The surface this nanobody covers on its target, a CYTH domain-containing protein from Bacillota, is made mostly of β-strands bearing aromatic and aliphatic side chains, along with a short stretch of helix and several charged loop residues. Every structure and binding outcome described here is a computed prediction, and none has been measured in an experiment.

Target sequence: MIKRTFTADIETEIKVMITKDEYQILFSKGHNIHTQINHYYKITDDLTVRIRKMNNEFFLQYKVSNDGVQLKGLKDKTEYSMKLSESDYLIIKNNPEALLTYLKKEKTSDSSVVYKGTLETLRANVTLDVSMPDAEIDMNTYNGFTDYELEWEIDKKQYYKALRILKKYGIDINDRVAGISKYKRLIQSYI

Starting nanobody: EVQLLESGGGLVQPGGSLRLSCAASGFTLDIYSMSWVRQAPGKGPEWVSGIIGLGGPTYYADSVKGRFTISRDNSKNTLYLQMNSLRAEDTAVYYCARTTPLKGPTNWRINYRGQGTLVTVSS

Co-folded model of the target and the binder:
């Protein structure tokens, strides 16, 4: 029997859009390379969820903002994850209303679960500085668009050190578009 | 706007029981992690219990484990704390809080809290 409970993890991370050329240079030094497939669904005004396939692992996930971080490019969120079996993943993919059971929610209308789109990611880990955690670089593909981003989970106290390190790679956060979520970029692409 | 309104406090004898309630408005309570935090007179805040979003696991401070039960009713957007076998050292103002779990089962950041409800356990 599959355990169907959410666990929570804090994500305090710098998120910044990077160019294709920057991605390619960093990717050449990358490790732990893998593909993710994300299917997004809207449930309520304040609940959007995804099912994620990552290698042979499957997840049901949502994020909430922790509020209170006012540093450019730095996001502070809590990610809630439930591990899925492959069969659970396929049930949801083929019949999205099944999400209501996993989310312990009642159907209130024919639009209680709205599929919003699929986003594929090619991710690599990169070591930007040996004194810091590895960063993640993503190539994202959705609705015929491709974009590239760097995500760097850091301690908030290391924010300015992280900025100095990024500048050595030619990435000045103050000159960049702040990374909005993958989901928000996906739904904005329909406009 | 996020609002949390605690109720159910009062005077109770040692060994007695109380159930605290917290009505939430301005957000869907069940998608967030929630906690009860207490503050005894002249002391700092102490985290008591927490529950992870969407039916996730529950956690308790060692001082209350086995005596207190956190729960919620999503249809009423309400959080509860059932307190049994109350002791004098449980005397405190109890706050309902929307919290963020950190590393470790008893380490939680308070994002929002209510005004509190007073529990007095008199011997």
């Amino acid at each position: 029997m599959i355990k169907r409970t959410f666990t929570a993890d804090i994500e305090t991370e710098i998120k910044v859009m990077i160019t294709k050329d920057e991605y390619q240079i960093l990717f050449s030094k990358g490790h732990n390379i893998h593909t993710q497939i994300n299917h997004y669904y809207k449930i309520t005004d304040d609940l959007t969820v995804r099912i994620r396939k990552m290698n042979n692992e499957f997840f049901l996930q949502y994020k909430v903002s922790n509020d209170g971080v006012q540093l450019k490019g730095l996001k502070d969120k809590t990610e809630y994850s439930m591990k899925l079996s492959e069969s659970d993943y396929l049930i949801i993919k083929n019949n999205p209303e099944a999400l209501l059971t996993y989310l312990k929610k009642e159907k209130t209308s024919d639009s209680s679960v709205v599929y919003k789109g699929t986003l594929e990611t090619l991710r690599a880990n990169v070591t930007l500085d040996v004194s810091m955690p590895d960063a993640e670089i993503d190539m994202n593909t959705y609705n015929g668009f491709t974009d590239y981003e760097l995500e760097w989970e850091i301690d908030k106290k290391q924010y300015y050190k992280a900025l100095r390190i990024l500048k050595k790679y030619g990435i000045d956060i103050n000159d960049r578009v702040a990374g909005i979520s993958k989901y928000k970029r996906l739904i904005q692409s329909y406009i | 706007e996020v609002q949390l309104l605690e109720s159910g406090g009062g005077l109770v004898q040692p060994g007695g029981s109380l159930r605290l309630s917290c009505a939430a408005s301005g957000f869907t309570l069940d998608i967030y992690s929630m906690s009860w935090v207490r503050q005894a007179p002249g002391k700092g805040p102490e985290w008591v219990s927490g529950i992870i979003g969407l039916g996730g696991p529950t956690y308790y401070a060692d001082s209350v484990k086995g005596r207190f039960t956190i729960s919620r009713d999503n249809s009423k957007n309400t959080l509860y704390l059932q307190m049994n076998s109350l002791r004098a050292e449980d005397t405190a103002v109890y706050y309902c809080a929307r919290t963020t779990p950190l590393k470790g089962p008893t380490n939680w950041r308070i994002n929002y809290r209510g005004q509190g409800t007073l529990v007095t356990v008199s011997s």

Residues are numbered sequentially along each chain, without an antibody numbering scheme. All three of the binder's recognition loops, CDR1, CDR2 and CDR3, reach the target. Each mutant is made from and compared with the current lead, the best design so far, beginning with the starting nanobody.

## Mutant 1: T28K

Q: Say we engineer T28K into the binder. Gain, loss, or no real change in predicted binding?

A: A predicted loss, so the starting design remains the current lead. Thr28 in CDR1 hydrogen-bonds to Asp46 in a target loop. Lysine might seem a natural partner for that acid, but it only grazes the target's Asp45, and the binder's Arg98 also loses its salt bridge to target Asp67. A short hydroxyl side chain probably suits the spacing better than a long, charged one.

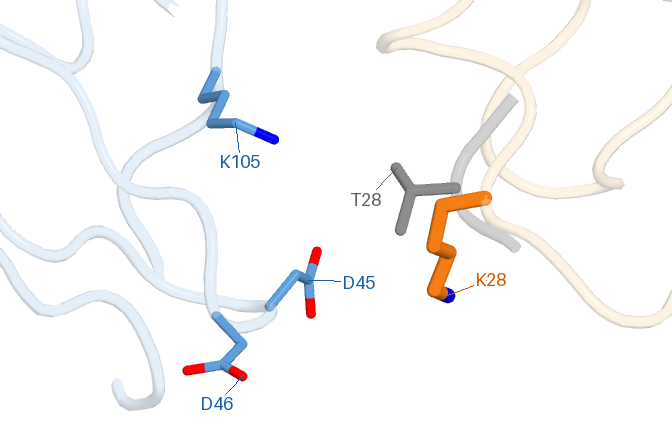
T28K beside target Asp45, Asp46 and Lys105, with the old side chain in gray, the new one in orange and target residues in blue. Here and below, any dashes link polar atoms that lie close in one sampled model; some don't hold up in repeat predictions, and the text doesn't count them.

## Mutant 2: L102T

Q: Is binding predicted to be tighter or looser after L102T?

A: Much looser in the prediction, and leucine stays. Leu102 in CDR3 rests against Ile10 on a target strand. With the smaller, more polar threonine, the binder cannot be placed reliably on the target. The hydrophobic contact may be an anchor, but there are no trustworthy new contacts to compare.

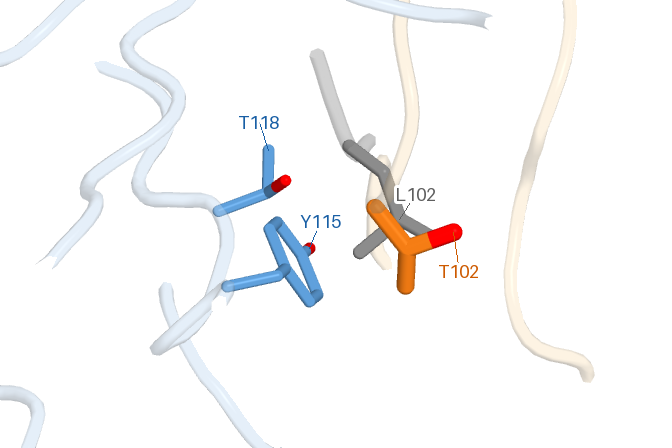
L102T, with the old binder laid onto the new pose and target Tyr115 and Thr118 drawn.

## Mutant 3: G55F

Q: Were the binder to carry G55F, how would it fare against the target?

A: It is predicted to do better than the current lead, which it replaces. Gly55 in CDR2 only brushes target Lys104, whereas phenylalanine lies against the target's Thr5, Phe6, Met82, Leu103 and Lys104. The ring probably helps by covering hydrophobic surface that glycine leaves open. Elsewhere, binder Leu54 gains a backbone hydrogen bond to target Tyr62, and binder Tyr112 settles against target Asp67.

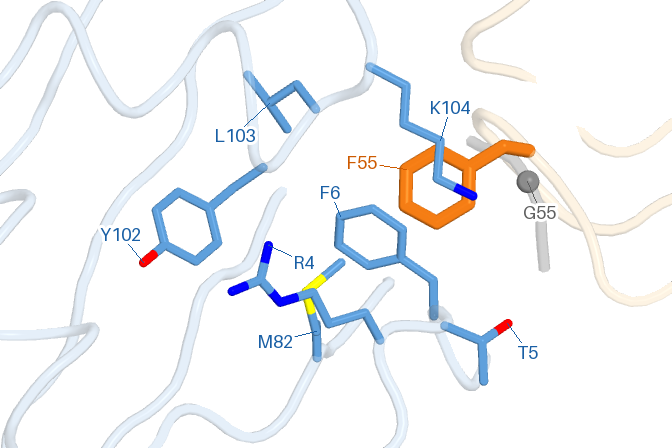
G55F among target residues including Thr5, Phe6, Met82, Leu103 and Lys104.

## Mutant 4: S33G

Q: Good or bad for modelled binding: S33G?

A: Bad, by prediction, so serine is kept. Ser33 in CDR1 hydrogen-bonds to the target's strand residue Tyr80 through both backbone and side chain. Glycine keeps only the backbone bond. The missing hydroxyl seems to outweigh new contacts of binder Leu54 with target Leu103 and binder Pro57 with target Thr5.

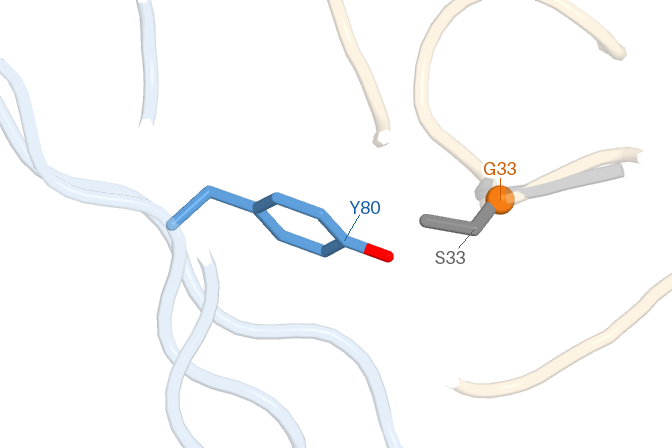
S33G beside target Tyr80.

## Mutant 5: D30P and F55Y

Q: True or false: the mutant with D30P and F55Y is predicted to bind less tightly than the current lead.

A: True; predicted binding is far weaker, and neither substitution is kept. In CDR1, Asp30 forms a salt bridge with target Lys105, while proline finds no lasting partner, and the neighbouring Ile31 loses touch with target Asp46. In CDR2, Tyr55 retains most of the phenylalanine's packing and adds a hydrogen bond to the backbone of target Tyr102. The lost charge pair is a plausible cause, but the two effects cannot be separated.

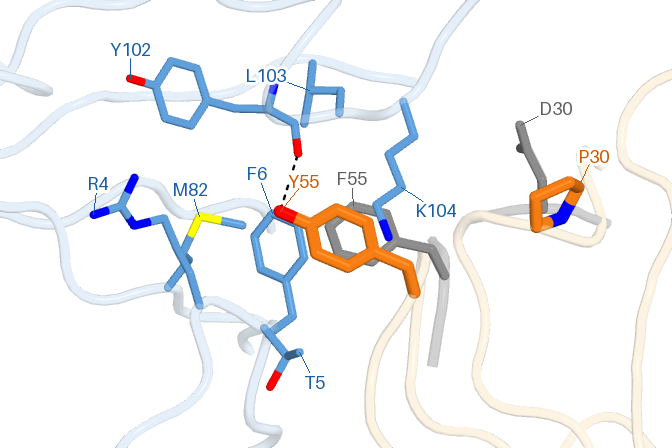
F55Y and D30P, with target residues including Phe6, Met82, Tyr102, Leu103 and Lys104.

## Mutant 6: D30E

Q: Suppose we introduce D30E. Does computed binding show a gain, a loss, or no real change?

A: A computed gain, and this mutant becomes the current lead. The binder's Glu30 pairs with target Lys105 just as aspartate does, while its Leu54 trades contact with target Phe6 for Leu103. Glutamate's extra methylene may let the charges meet more comfortably, though the contacts alone do not explain the gain.

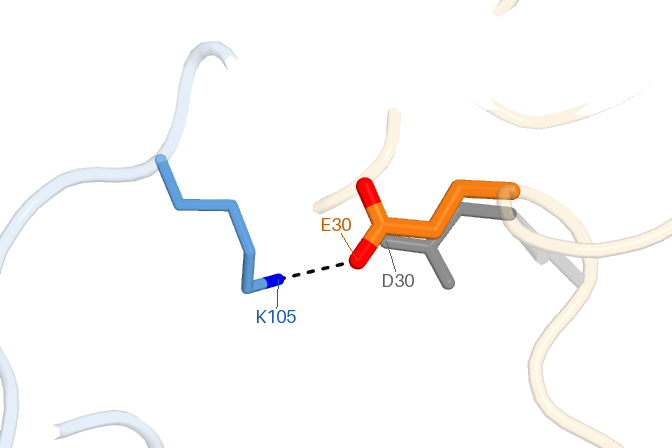
D30E beside target Lys105.

## Mutant 7: L54F

Q: Should we expect tighter or looser binding after L54F?

A: Looser binding is expected, so leucine stays. Leu54 in CDR2 touches the target's Tyr62 and Leu103. Phenylalanine keeps these contacts and the backbone hydrogen bond to Tyr62, and also reaches target Leu47 and Lys105. Touching more residues does not guarantee a better fit, and the rigid ring may sit less easily here than a branched chain.

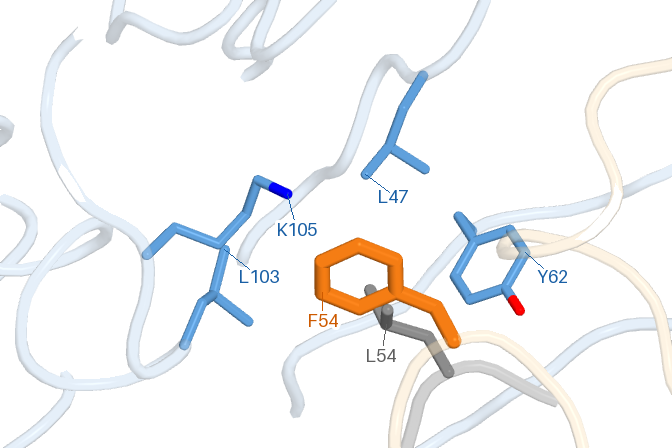
L54F with target Leu47, Tyr62, Leu103 and Lys105.

## Mutant 8: S33A

Q: How would a binder carrying S33A fare relative to the current lead?

A: Far worse, the prediction says, and the substitution is dropped. Alanine preserves the backbone hydrogen bond to target Tyr80 but lacks the hydroxyl for the side-chain bond. Binder Leu54 also shifts from target Leu103 to Leu47. Since alanine is close to serine in size, the hydroxyl looks like the important feature.

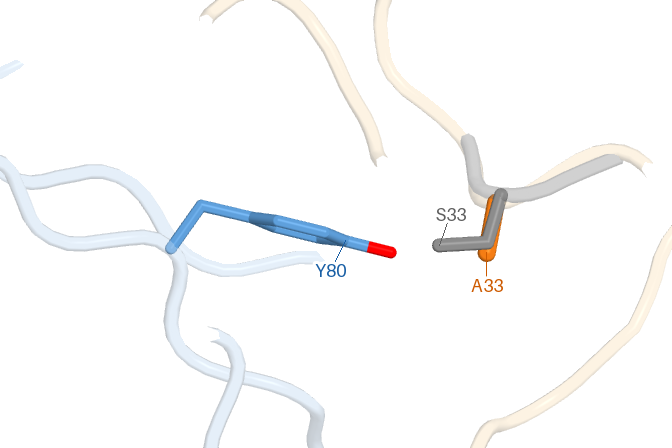
S33A next to target Tyr80.

## Mutant 9: S33F

Q: Is S33F good or bad for predicted binding?

A: Very bad in the prediction, so the current lead stands. Phenylalanine keeps the backbone bond and leans on target Tyr80, but cannot make serine's side-chain hydrogen bond. Among other rearrangements, binder Ile31 leaves target Asp46, and binder Leu54 and Phe55 both leave target Leu103. Aromatic packing apparently cannot replace the polar bond.

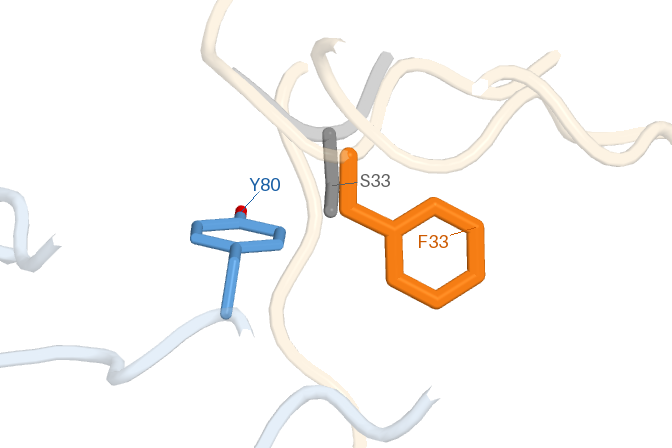
S33F with target Tyr80.

## Mutant 10: S33L

Q: True or false: the S33L mutant is modelled as binding less tightly than the current lead.

A: True; modelled binding is much weaker, and serine stays. Leucine likewise keeps the backbone bond to target Tyr80 and swaps the side-chain bond for packing. Other contacts shift too, with binder Leu102 coming away from target Ile10. All four replacements remove the hydroxyl, which is the likely shared problem. Glycine may suffer least because it puts no nonpolar group in its place.

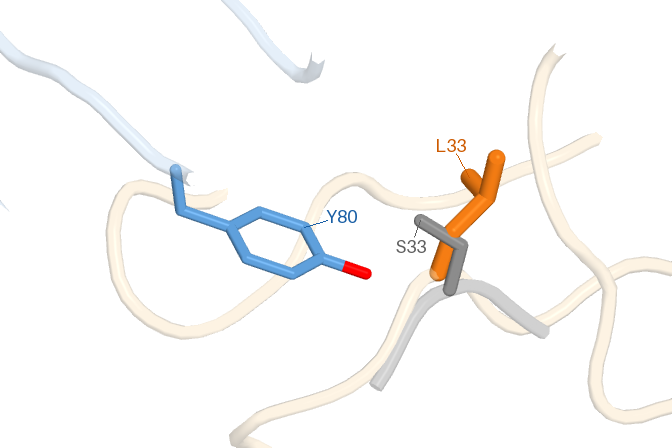
S33L alongside target Tyr80.

## Mutant 11: I52M

Q: Say we build I52M into the binder. Gain, loss, or no real change in expected binding?

A: An expected gain, and Met52 joins the current lead. Ile52 in CDR2 touches only target Tyr80, while methionine also reaches the target strand carrying Phe6, Thr7 and Ala8. Its longer, flexible chain seems well suited to spanning this part of the sheet. Binder Leu54 and Pro101 pick up target Leu47 and Ala8, respectively. The gain comes even though binder Arg109 loses its salt bridge to target Asp76, and binder Asn111 its hydrogen bond to the backbone of target Asn66.

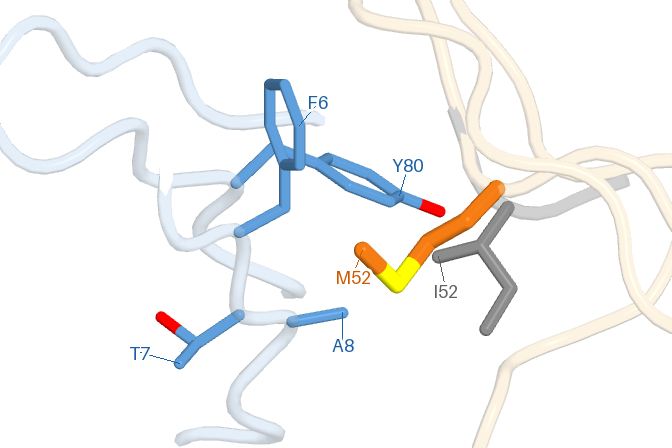
I52M with target Phe6, Thr7, Ala8 and Tyr80.

## Mutant 12: P57D

Q: Tighter or looser computed binding after P57D?

A: Looser, as computed, so proline is retained. In the current lead, Pro57 of CDR2 sits against target Phe6. Aspartate instead hydrogen-bonds to target Thr5, and binder Met52 also loses its hold on Phe6. Although some contacts are gained, including the salt bridge from binder Arg109 to target Asp76, they seem not to repay the lost hydrophobic packing.

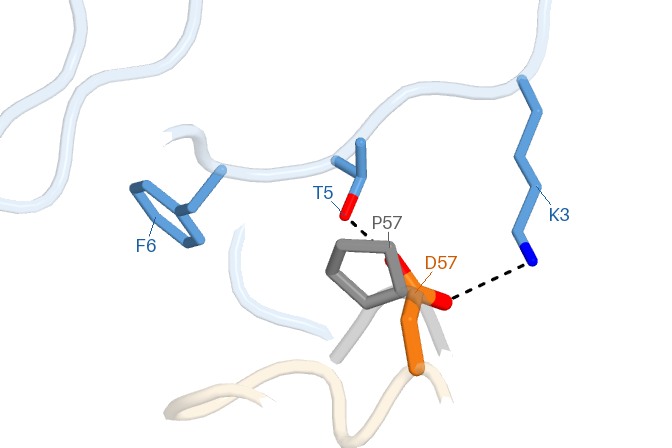
P57D near target Lys3, Thr5 and Phe6.

## Mutant 13: Y32Q and P101I

Q: Were the binder to carry Y32Q and P101I, how would it compare with the current lead?

A: It is predicted to fare far worse, and both substitutions are discarded. Tyr32 in CDR1 lies against target Val64, but glutamine only skims Val64 and Tyr80. Pro101 in CDR3 rests on target Ala8, which isoleucine hardly reaches. Binder Arg109 regains target Asp76, to little apparent benefit. Losing the aromatic ring, losing proline's rigidity, or both could be responsible.

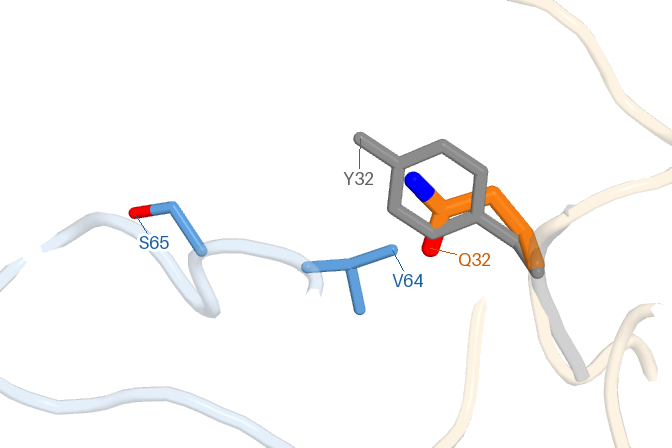
Y32Q beside target Val64 and Ser65.

## Mutant 14: L54A

Q: Good or bad for predicted binding: L54A?

A: Predicted to be very bad, so leucine remains. The binder's Leu54 now contacts target Leu47 and Tyr62. Alanine holds on to Tyr62, backbone bond included, but falls short of Leu47. The binder's Ile31, Met52 and Phe55 also lose packing against target Tyr62, Phe6 and Leu60, respectively. Together with L54F, this suggests a space that suits a medium-sized hydrophobic side chain.

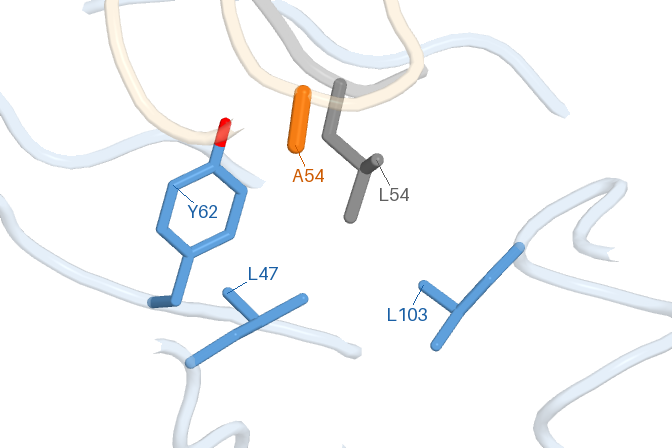
L54A with target Leu47, Tyr62 and Leu103.

## Mutant 15: I31L and T100I

Q: True or false: with I31L and T100I, the binder is expected to hold the target less tightly than the current lead does.

A: False; it is predicted to bind more tightly, and both substitutions are carried forward. In CDR1, Leu31 keeps isoleucine's contacts with target Leu47 and Tyr62 while exchanging Val64 for Asp46. In CDR3, Thr100 touches target Ile10, and isoleucine extends that packing to Asn66. Binder Pro101 adds target Thr78, and binder Asn111 again bonds to the backbone of target Asn66. A closer fit in either loop could explain the result, so neither substitution earns the credit alone.

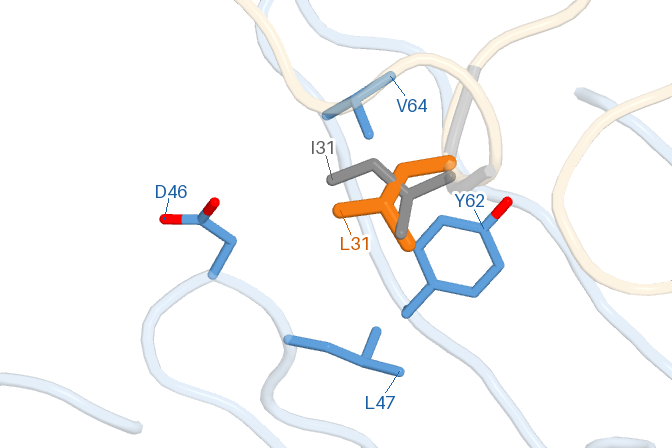
I31L among target Asp46, Leu47, Tyr62 and Val64.

## Mutant 16: M52I and F55G

Q: Say we make M52I and F55G together. Gain, loss, or no real change in modelled binding?

A: A large modelled loss, and the current lead is unchanged. Both substitutions restore starting residues in CDR2. Ile52 keeps target Phe6 and Tyr80 but gives up Thr7 and Ala8. Binder Phe55 by now nestles among target Phe6, Leu60, Tyr62, Tyr80, Ser81 and Met82, whereas glycine offers only a backbone hydrogen bond to target Lys104. The loss cannot be divided between them, but it agrees with the separate gains from G55F and I52M.

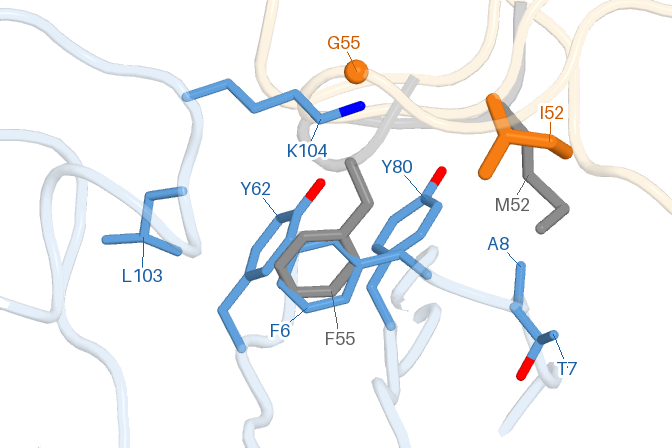
F55G and M52I with target residues including Phe6, Thr7, Ala8, Tyr62, Tyr80 and Lys104.

## What the target asks of a binder

The best design overall is mutant 15, which carries D30E, I31L, I52M, G55F and T100I. It is predicted to bind far better than the starting nanobody, and its interface is modelled with confidence.

Final sequence: EVQLLESGGGLVQPGGSLRLSCAASGFTLELYSMSWVRQAPGKGPEWVSGIMGLFGPTYYADSVKGRFTISRDNSKNTLYLQMNSLRAEDTAVYYCARTIPLKGPTNWRINYRGQGTLVTVSS

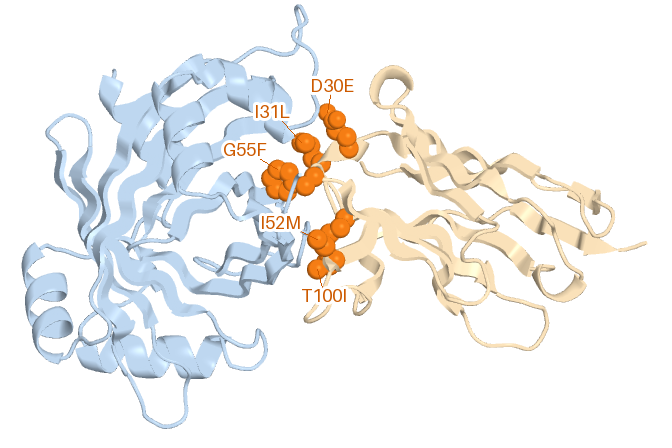
The whole final complex, with the target in pale blue, the binder in pale orange and side chains that differ from the start as orange spheres.

The predictions favor a hydrophobic CDR2 covering the target's Phe6, Tyr62 and Tyr80. On the binder, that means a long, flexible methionine at 52, a medium-sized leucine at 54, an aromatic phenylalanine at 55 and proline at 57. In CDR3, they favor keeping Leu102 against target Ile10. The binder's Leu31 and Ile100 are supported only as a pair, as are its Tyr32 and Pro101.

Around this packing, the predictions favor well-placed polar groups: binder Ser33 bonding to target Tyr80, binder Thr28 to target Asp46, and an acid at binder position 30, preferably glutamate, facing target Lys105. The binder's Arg98, Asn111 and Tyr112 engage the target loop at Asn66 and Asp67, though no mutant tests them.

The predictions argue against removing the hydroxyl at binder position 33, placing lysine at 28, making 54 much smaller or larger, or putting polar side chains at 57 and 102. Added bulk is favored where it reaches uncovered hydrophobic surface, as at 55, and disfavored where it costs a hydrogen bond, as at 33.